Biochemist: The target is an aspartate/homoserine dehydrogenase NAD-binding domain-containing protein from Thioalkalivibrio, or possibly one domain of it: MAIQIAIVGLGRVGGRFLELLLDSDTPGMEISAVSEQGDTDGRKLAQARGIPVESVEEILARGDQVDVVYDLTGQAEVRQRLREGMQRGGNCHTVVAPEVMAHLTWSLLTHEAPPDVHANMGY

The starting design is an 88-residue minibinder: DNEEKEVQKQRVKLFYLAFRMMKDMNDLETAYAAGGLPPSKFQKFFDFALDFIKEFRKAKKKGDIPEMKDLLQKQIDKLEAELEKLAQ

This is the structural model for those sequences.
């Protein structure tokens, strides 16, 4: 059974993370949906590969069908929206993973260095 | 065969530990927010995770699966110790 992930933010970091996941042997992981409002290369890649492009609210509506949401926007507001949405929906299952955890996943999949982390994520 | 299955088991275990660490970081952030603590209290665990990533990548480059697991477990232990402290 595969871990279902969603990626919020397909800019510099998230777009490259999506590319890595799609090009890698990722046993036990599947991409349920992605979210990107801009016309980024990452959004275009998701569309080309038939991955649903959804709003943050649409991803939240999936409930516990998503195991991990990677927040790769570098925006504290987006992270807060995700966490509050999980609470309002009574979702105790889905993990909202900070960017550093995407770097961990990256390191498991490749020897190449990930993009530099967004500076100061509002902690 | 059996060797390929063992390599796959180690990869799955490493992904499981990584997701456990993610869950613990998420739970800790949630607990600090629920307790009215400022997000800056969480910052030291974020900083520990950044240092951990540097060491994890060195271990990955060497192919040292036992070290990779040990590094992950140490981070999990730190996070779970803090979670336990907050539950008291």
């Amino acid at each position: 059974m595969a871990i279902q992930i969603a990626i919020v933010g397909l800019g510099r970091v998230g777009g490259r993370f999506l590319e890595l996941l799609l090009d890698s042997d990722t046993p036990g992981m599947e991409i349920s949906a992605v979210s990107e409002q801009g016309d980024t290369d990452g959004r275009k890649l998701a569309q080309a590969r038939g991955i649903p492009v959804e709003s943050v609210e649409e991803i939240l509506a999936r409930g516990d069908q998503v195991d991990v949401v990677y927040d790769l926007t570098g925006q504290a507001e987006v992270r807060q929206r995700l966490r509050e949405g999980m609470q309002r929906g009574g979702n105790c299952h889905t993990v909202v993973a900070p960017e550093v955890m995407a770097h961990l996943t990256w390191s498991l999949l490749t020897h190449e260095a990930p993009p530099d982390v967004h500076a100061n994520m509002g902690y | 065969d059996n060797e390929e299955k063992e390599v796959q088991k180690q990869r799955v275990k490493l992904f499981y530990l990584a997701f456990r660490m993610m869950k613990d970081m998420n739970d800790l952030e949630t607990a600090y927010a629920a307790g009215g603590l400022p997000p800056s209290k969480f910052q030291k665990f974020f900083d520990f995770a950044l240092d951990f990533i540097k060491e994890f990548r060195k271990a990955k480059k060497k192919g040292d699966i036992p070290e990779m697991k040990d590094l992950l477990q140490k981070q999990i232990d730190k996070l779970e110790a803090e979670l336990e402290k907050l539950a008291q």

Where do they meet?

Structural biologist: Mainly the binder's first two helices cover a hydrophobic patch around the target's Val100 to Leu109 helix and neighbouring strands, bordered by its Asp25, Arg79 and Arg83. All structures and outcomes here are computed, not measured.

Biochemist: Good or bad for binding: glutamate in place of the binder's Phe15, with aspartate in place of Phe42?

Structural biologist: Bad, in the prediction. Phe15 packs against the target's Met29, Leu108 and Leu109, while glutamate keeps only Met29. Position 42 loses the target's Tyr123. Charges probably suit these greasy surfaces poorly.

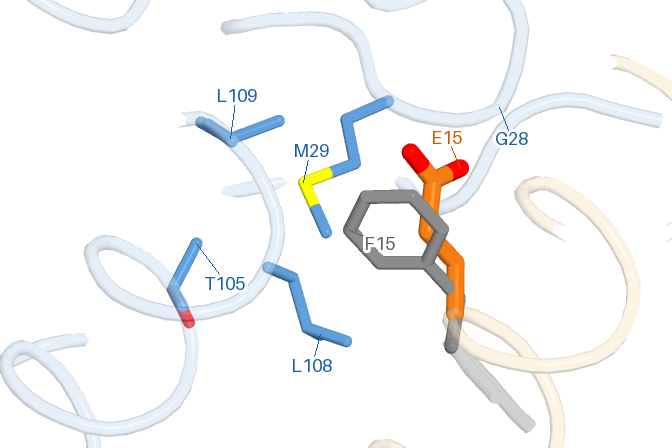
Glutamate in place of Phe15 near the target's Met29, Leu108 and Leu109, with the old side chain gray, the new orange and the target blue. These views use one predicted model apiece and draw its polar contacts as dashes; the discussion ignores those that don't recur across predictions.

Biochemist: Would aspartate in place of Pro39, with histidine in place of Phe46, be preferred?

Structural biologist: No, the working design is predicted to bind better. Phe46 lies against the target's Pro98, Val100 and Tyr123, and Pro39 grazes Tyr123. The variant cannot be placed reliably, and either substitution could be responsible.

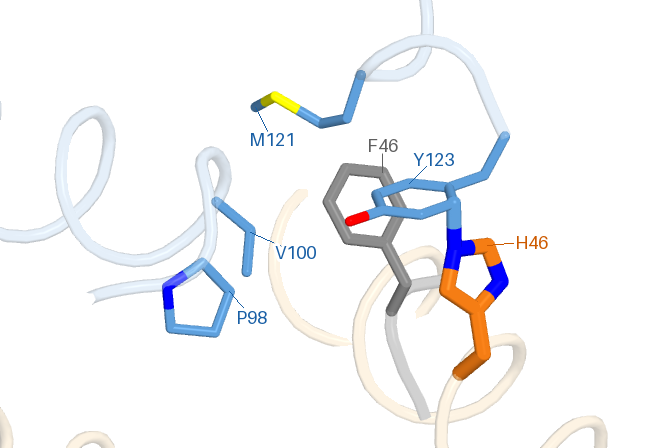
Histidine in place of Phe46 near the target's Pro98, Val100 and Tyr123.

Biochemist: Suppose I put tryptophan in place of both Gln8 and Phe46. What happens?

Structural biologist: Predicted binding stays put. Position 8 still touches the target's Pro27, while Trp46 keeps its Val100 and trades Pro98 and Tyr123 for Met121. The extra bulk brings no evident benefit.

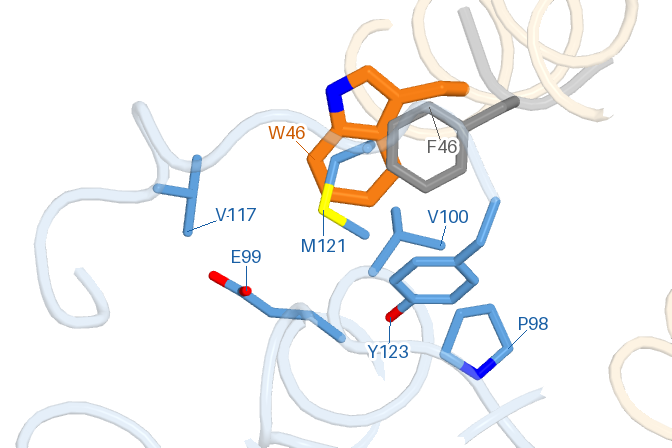
Tryptophan in place of Phe46 near the target's Val100, Met121 and Tyr123.

Biochemist: Does valine in place of Leu50 make a better binder?

Structural biologist: No, it's no different in the model. The shorter side chain nearly loses the target's Val100, suggesting that contact matters little.

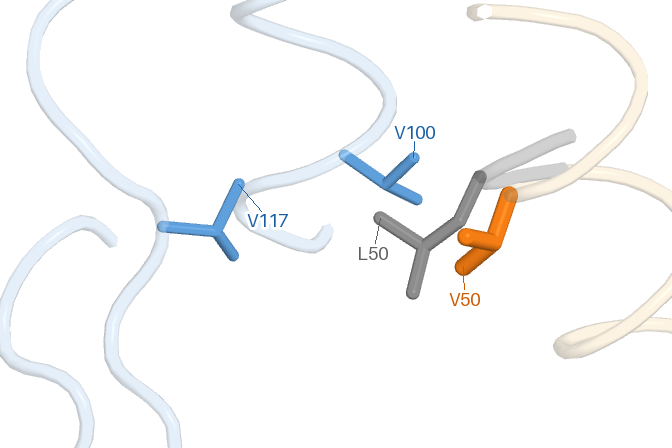
Valine in place of Leu50 near the target's Val100 and Val117.

Biochemist: With arginine in place of both Ala18 and Gln43, do we lose affinity?

Structural biologist: Yes, predicted affinity falls sharply, and no dependable complex emerges. Ala18 sits against the target's Leu104, and Gln43 against its Tyr123. A long, charged side chain may not fit at 18, though the pair leaves that unproven.

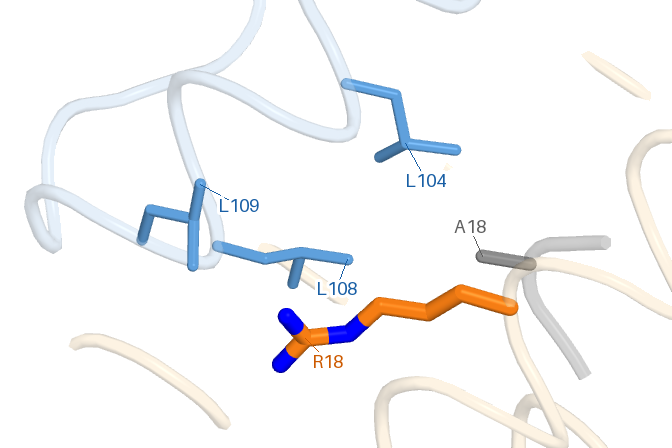
Arginine in place of Ala18 near the target's Leu104 and Leu108.

Biochemist: Good or bad: glutamine in place of Glu29, with tyrosine in place of Gln43?

Structural biologist: Bad, as modelled, with the binder's position left uncertain. Glu29 forms salt bridges with the target's Arg79 and Arg83, which neutral glutamine cannot make. Tyrosine may also disturb the contact with the target's Tyr123.

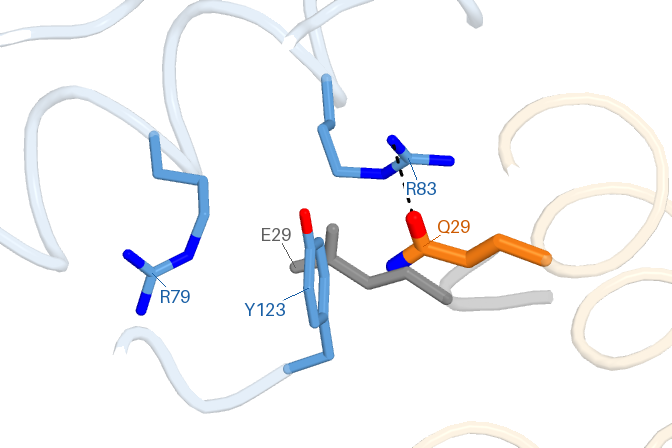
Glutamine in place of Glu29 near the target's Arg79 and Arg83.

Biochemist: Would glutamate in place of Asn26, with tryptophan in place of Phe56, be preferred?

Structural biologist: No, the working design is expected to bind far better. Asn26 hydrogen-bonds to the backbone of the target's Val96, and Phe56 rests on its Leu104, Ser107 and Leu108. Larger replacements may crowd either spot, but the variant's geometry is too uncertain to tell.

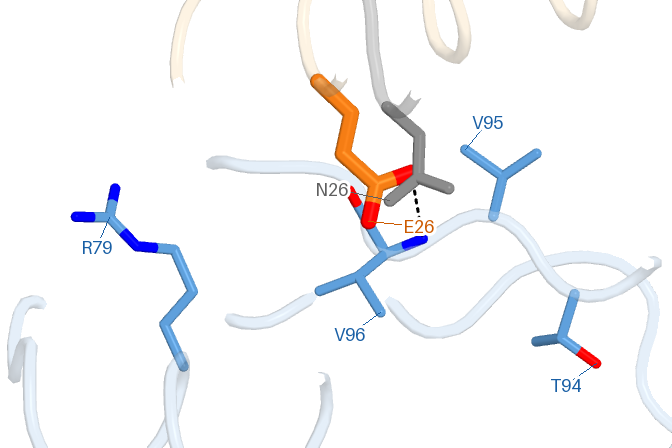
Glutamate in place of Asn26 near the target's Val95 and Val96.

Biochemist: What happens with alanine in place of Leu14?

Structural biologist: Predicted binding decreases. Leucine covers the target's Leu108, which alanine hardly reaches, and the binder's Arg11 loses its hydrogen bond to the target's Asp25 backbone. Hydrophobic reach seems useful here.

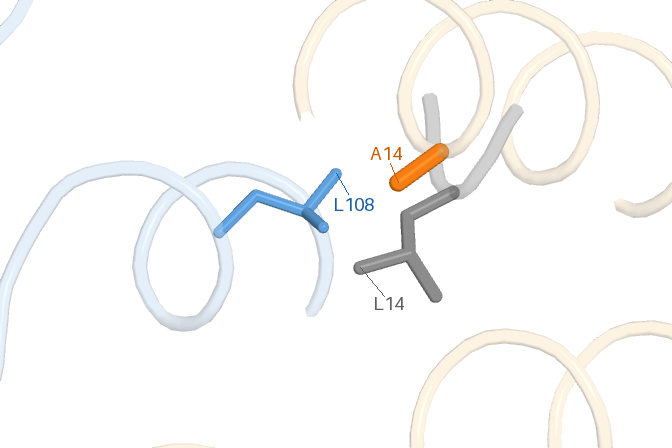
Alanine in place of Leu14 beside the target's Leu108.

Biochemist: Does arginine in place of Lys23 improve the binder?

Structural biologist: No, the prediction is about the same. Arginine keeps the target's Val95 and adds a hydrogen bond to its His93 backbone. Either long, positive side chain appears to serve.

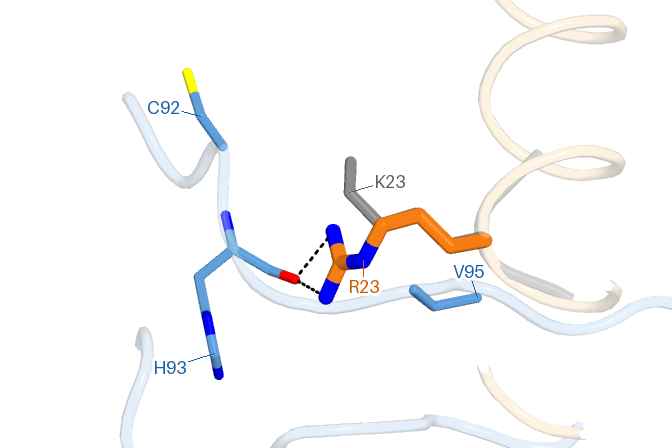
Arginine in place of Lys23 near the target's His93 and Val95.

Biochemist: Do we lose affinity with leucine in place of Met22?

Structural biologist: Yes, a great deal in the prediction, which finds no trustworthy arrangement. Met22 nestles against the target's Tyr70 and Met101. Leucine is also hydrophobic, so methionine's flexible, unbranched shape is probably what fits.

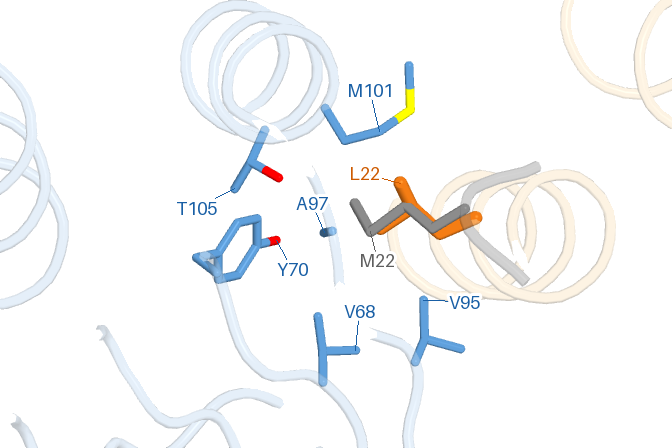
Leucine in place of Met22 near the target's Tyr70 and Met101.

Biochemist: Good or bad: leucine in place of Asn26, with isoleucine in place of Phe46?

Structural biologist: Very bad, by the model, which cannot settle on a complex. Leucine lacks the amide for hydrogen bonding to the target's Val96, and isoleucine replaces the ring beside its Tyr123. Their effects cannot be separated.

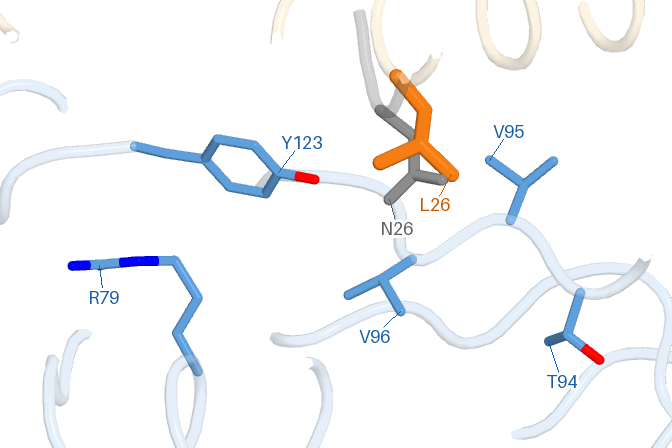
Leucine in place of Asn26 near the target's Val95 and Val96.

Biochemist: Would tryptophan in place of Asn26, with glutamine in place of Phe56, be preferred?

Structural biologist: No, the working design is predicted to bind far better, and the variant's placement is unreliable. Tryptophan may crowd the target's Val96, while glutamine offers its Leu104 and Leu108 a polar partner. Every replacement of Asn26 so far fares badly, but always alongside another substitution.

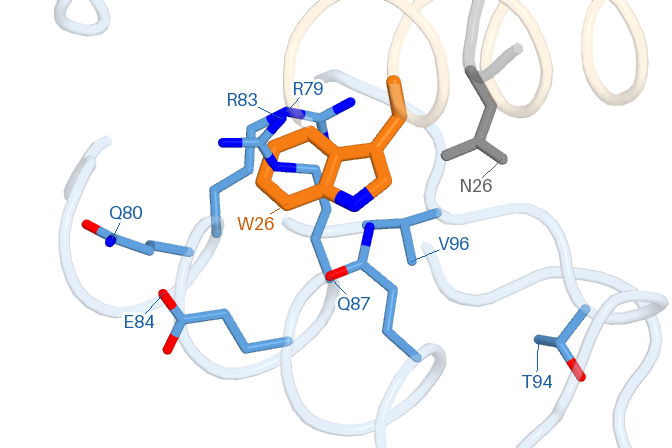
Tryptophan in place of Asn26, laid onto the earlier design's pose, near the target's Arg79, Arg83 and Val96.

Biochemist: Suppose I introduce tyrosine in place of Arg57?

Structural biologist: Computed binding holds steady. The contact moves from the target's Ala113 to its Pro114, apparently an even trade along this loop.

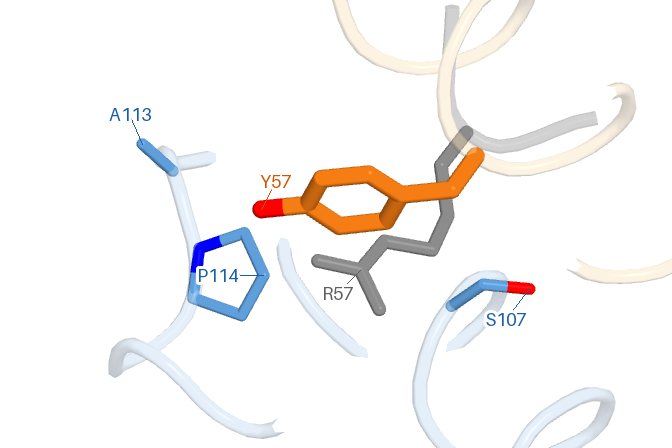
Tyrosine in place of Arg57 near the target's Ala113 and Pro114.

Biochemist: Do glutamate in place of Lys23 and serine in place of Glu29 make a better binder?

Structural biologist: No, a far worse one in the prediction, with no convincing complex. Serine cannot form salt bridges with the target's Arg79 and Arg83, and the charge beside its Val95 is reversed. Both could contribute.

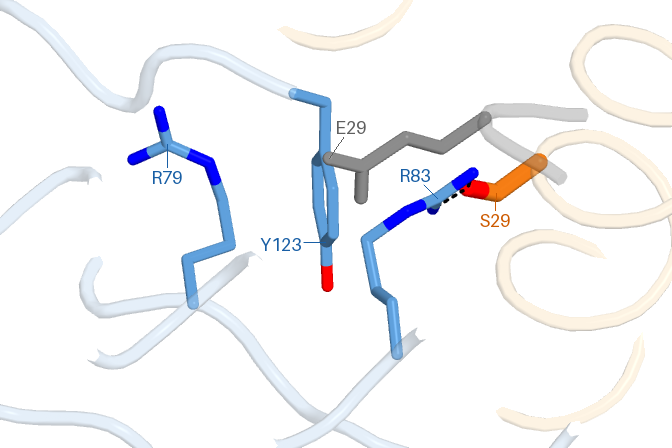
Serine in place of Glu29 near the target's Arg79 and Arg83.

Biochemist: With alanine in place of Phe46 and arginine in place of Lys60, do we lose affinity?

Structural biologist: No, predicted affinity rises greatly, and this becomes the working design. Lys60 hydrogen-bonds to the target's Leu108 backbone. Arginine keeps that bond and adds others to the Ser107 backbone and His111, plausibly because its guanidinium offers several donors. Ala46 gives up the ring's contacts and touches the target's Met121. The ring is dispensable here, but neither substitution can take sole credit.

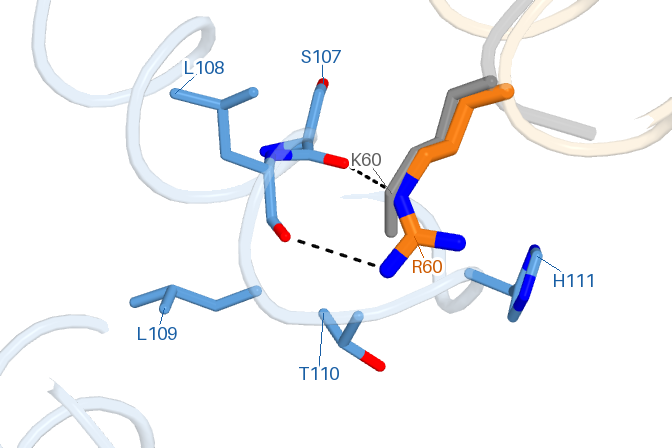
Arginine in place of Lys60 near the target's Ser107, Leu108 and His111.

Biochemist: Good or bad: methionine in place of Tyr16, with valine in place of Leu50?

Structural biologist: Good, as predicted, and both carry forward. Tyr16 has no consistent partner, whereas methionine reaches the target's Ile3. Val50 keeps the target's Met121 but releases Val100 and Val117. Valine's earlier neutrality points toward methionine, although the surrounding design has since changed.

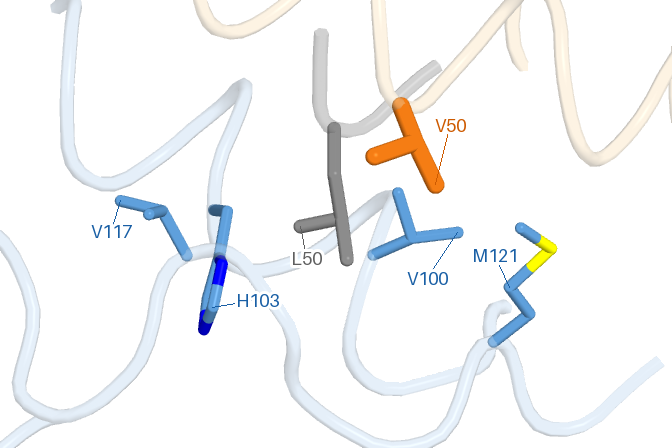
Valine in place of Leu50 near the target's Val100, Val117 and Met121.

Biochemist: Would tyrosine in place of Phe42, with glutamate in place of Lys61, be preferred?

Structural biologist: No, the working design is expected to bind far better. Tyr42 still meets the target's Tyr123. Position 61 loses a faint contact with its His111, and the binder's Arg57 loses a hydrogen bond to that residue's backbone. These modest changes don't explain so large a drop.

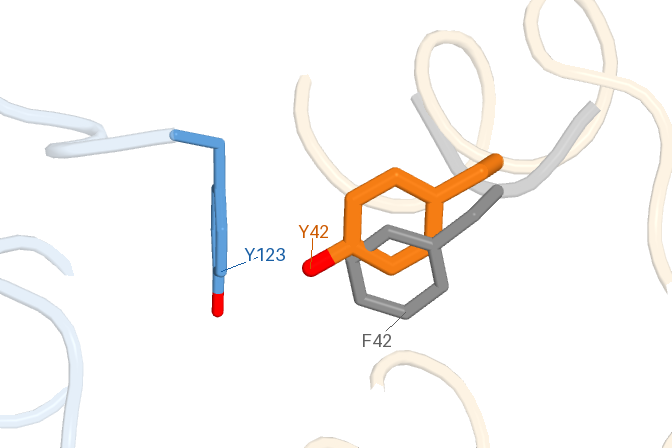
Tyrosine in place of Phe42 beside the target's Tyr123.

Biochemist: What happens with lysine in place of Arg11 and phenylalanine in place of Ile53?

Structural biologist: Modelled binding decreases. Lysine loses the hydrogen bond to the target's Asp25 backbone. Phe53 adds the target's Val100 and Met121 to His103 and Leu104, but the binder's Arg57 loses its bonds to Ser107 and His111. The added packing may not repay those losses.

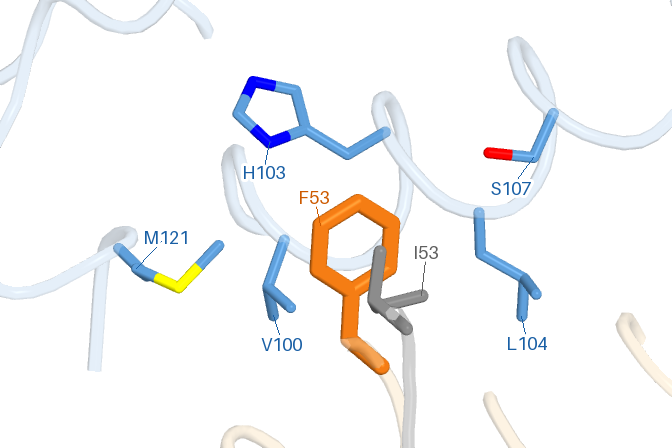
Phenylalanine in place of Ile53 near the target's Val100, His103, Leu104 and Met121.

Biochemist: Does valine in place of Ile53 make a better binder?

Structural biologist: Yes, it's predicted to, and it is kept. Valine retains the target's His103 and Leu104 and gains Val100. Phenylalanine reaches Val100 too, so the advantage may lie in a smaller side chain letting the helices settle together.

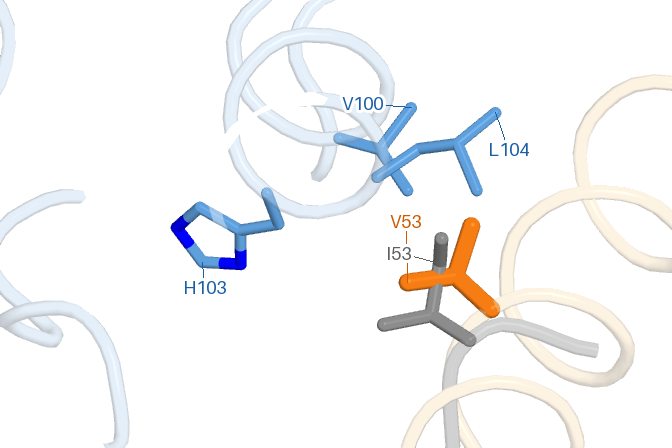
Valine in place of Ile53 near the target's Val100, His103 and Leu104.

Biochemist: Which design is best overall?

Structural biologist: That one, with Met16, Ala46, Val50, Val53 and Arg60. Its interface is confidently modelled, and its predicted binding far exceeds the starting design's: DNEEKEVQKQRVKLFMLAFRMMKDMNDLETAYAAGGLPPSKFQKFADFAVDFVKEFRKARKKGDIPEMKDLLQKQIDKLEAELEKLAQ

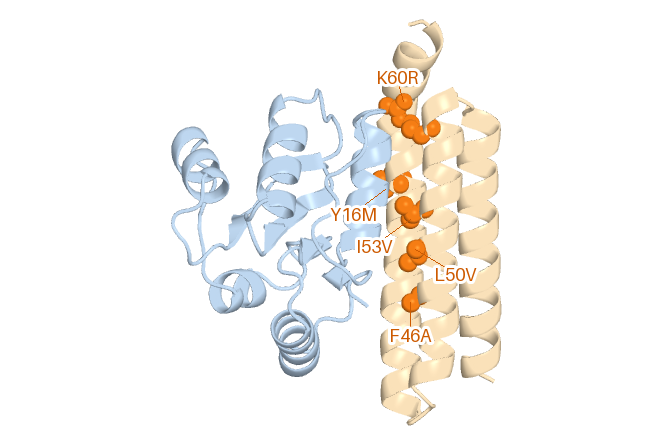
The final complex, with the target pale blue, the binder pale orange and side chains that differ from the start as orange spheres.

Biochemist: So what does this target want from a binder?

Structural biologist: The predictions favor a hydrophobic core, with the binder's Leu14, Phe15, Ala18 and Phe56 covering the target's Leu104 and Leu108, Met22 against its Met101, and Met16 and Phe19 reaching its Ile3. Small side chains suit binder positions 46, 50 and 53.

Around that core, they favor Asn26 bonding to the target's Val96 backbone, Glu29 facing its Arg79 and Arg83, Arg11 at its Asp25, and Arg60 at its Ser107 and His111. Binder positions 23 and 57 allow some variation.

The clearest things to avoid are alanine at 14 and leucine at 22, each tested alone. Paired substitutions also caution against charges at 15, 18 or 42, replacing Asn26, Glu29 or Phe56, and combining Tyr42 with Glu61.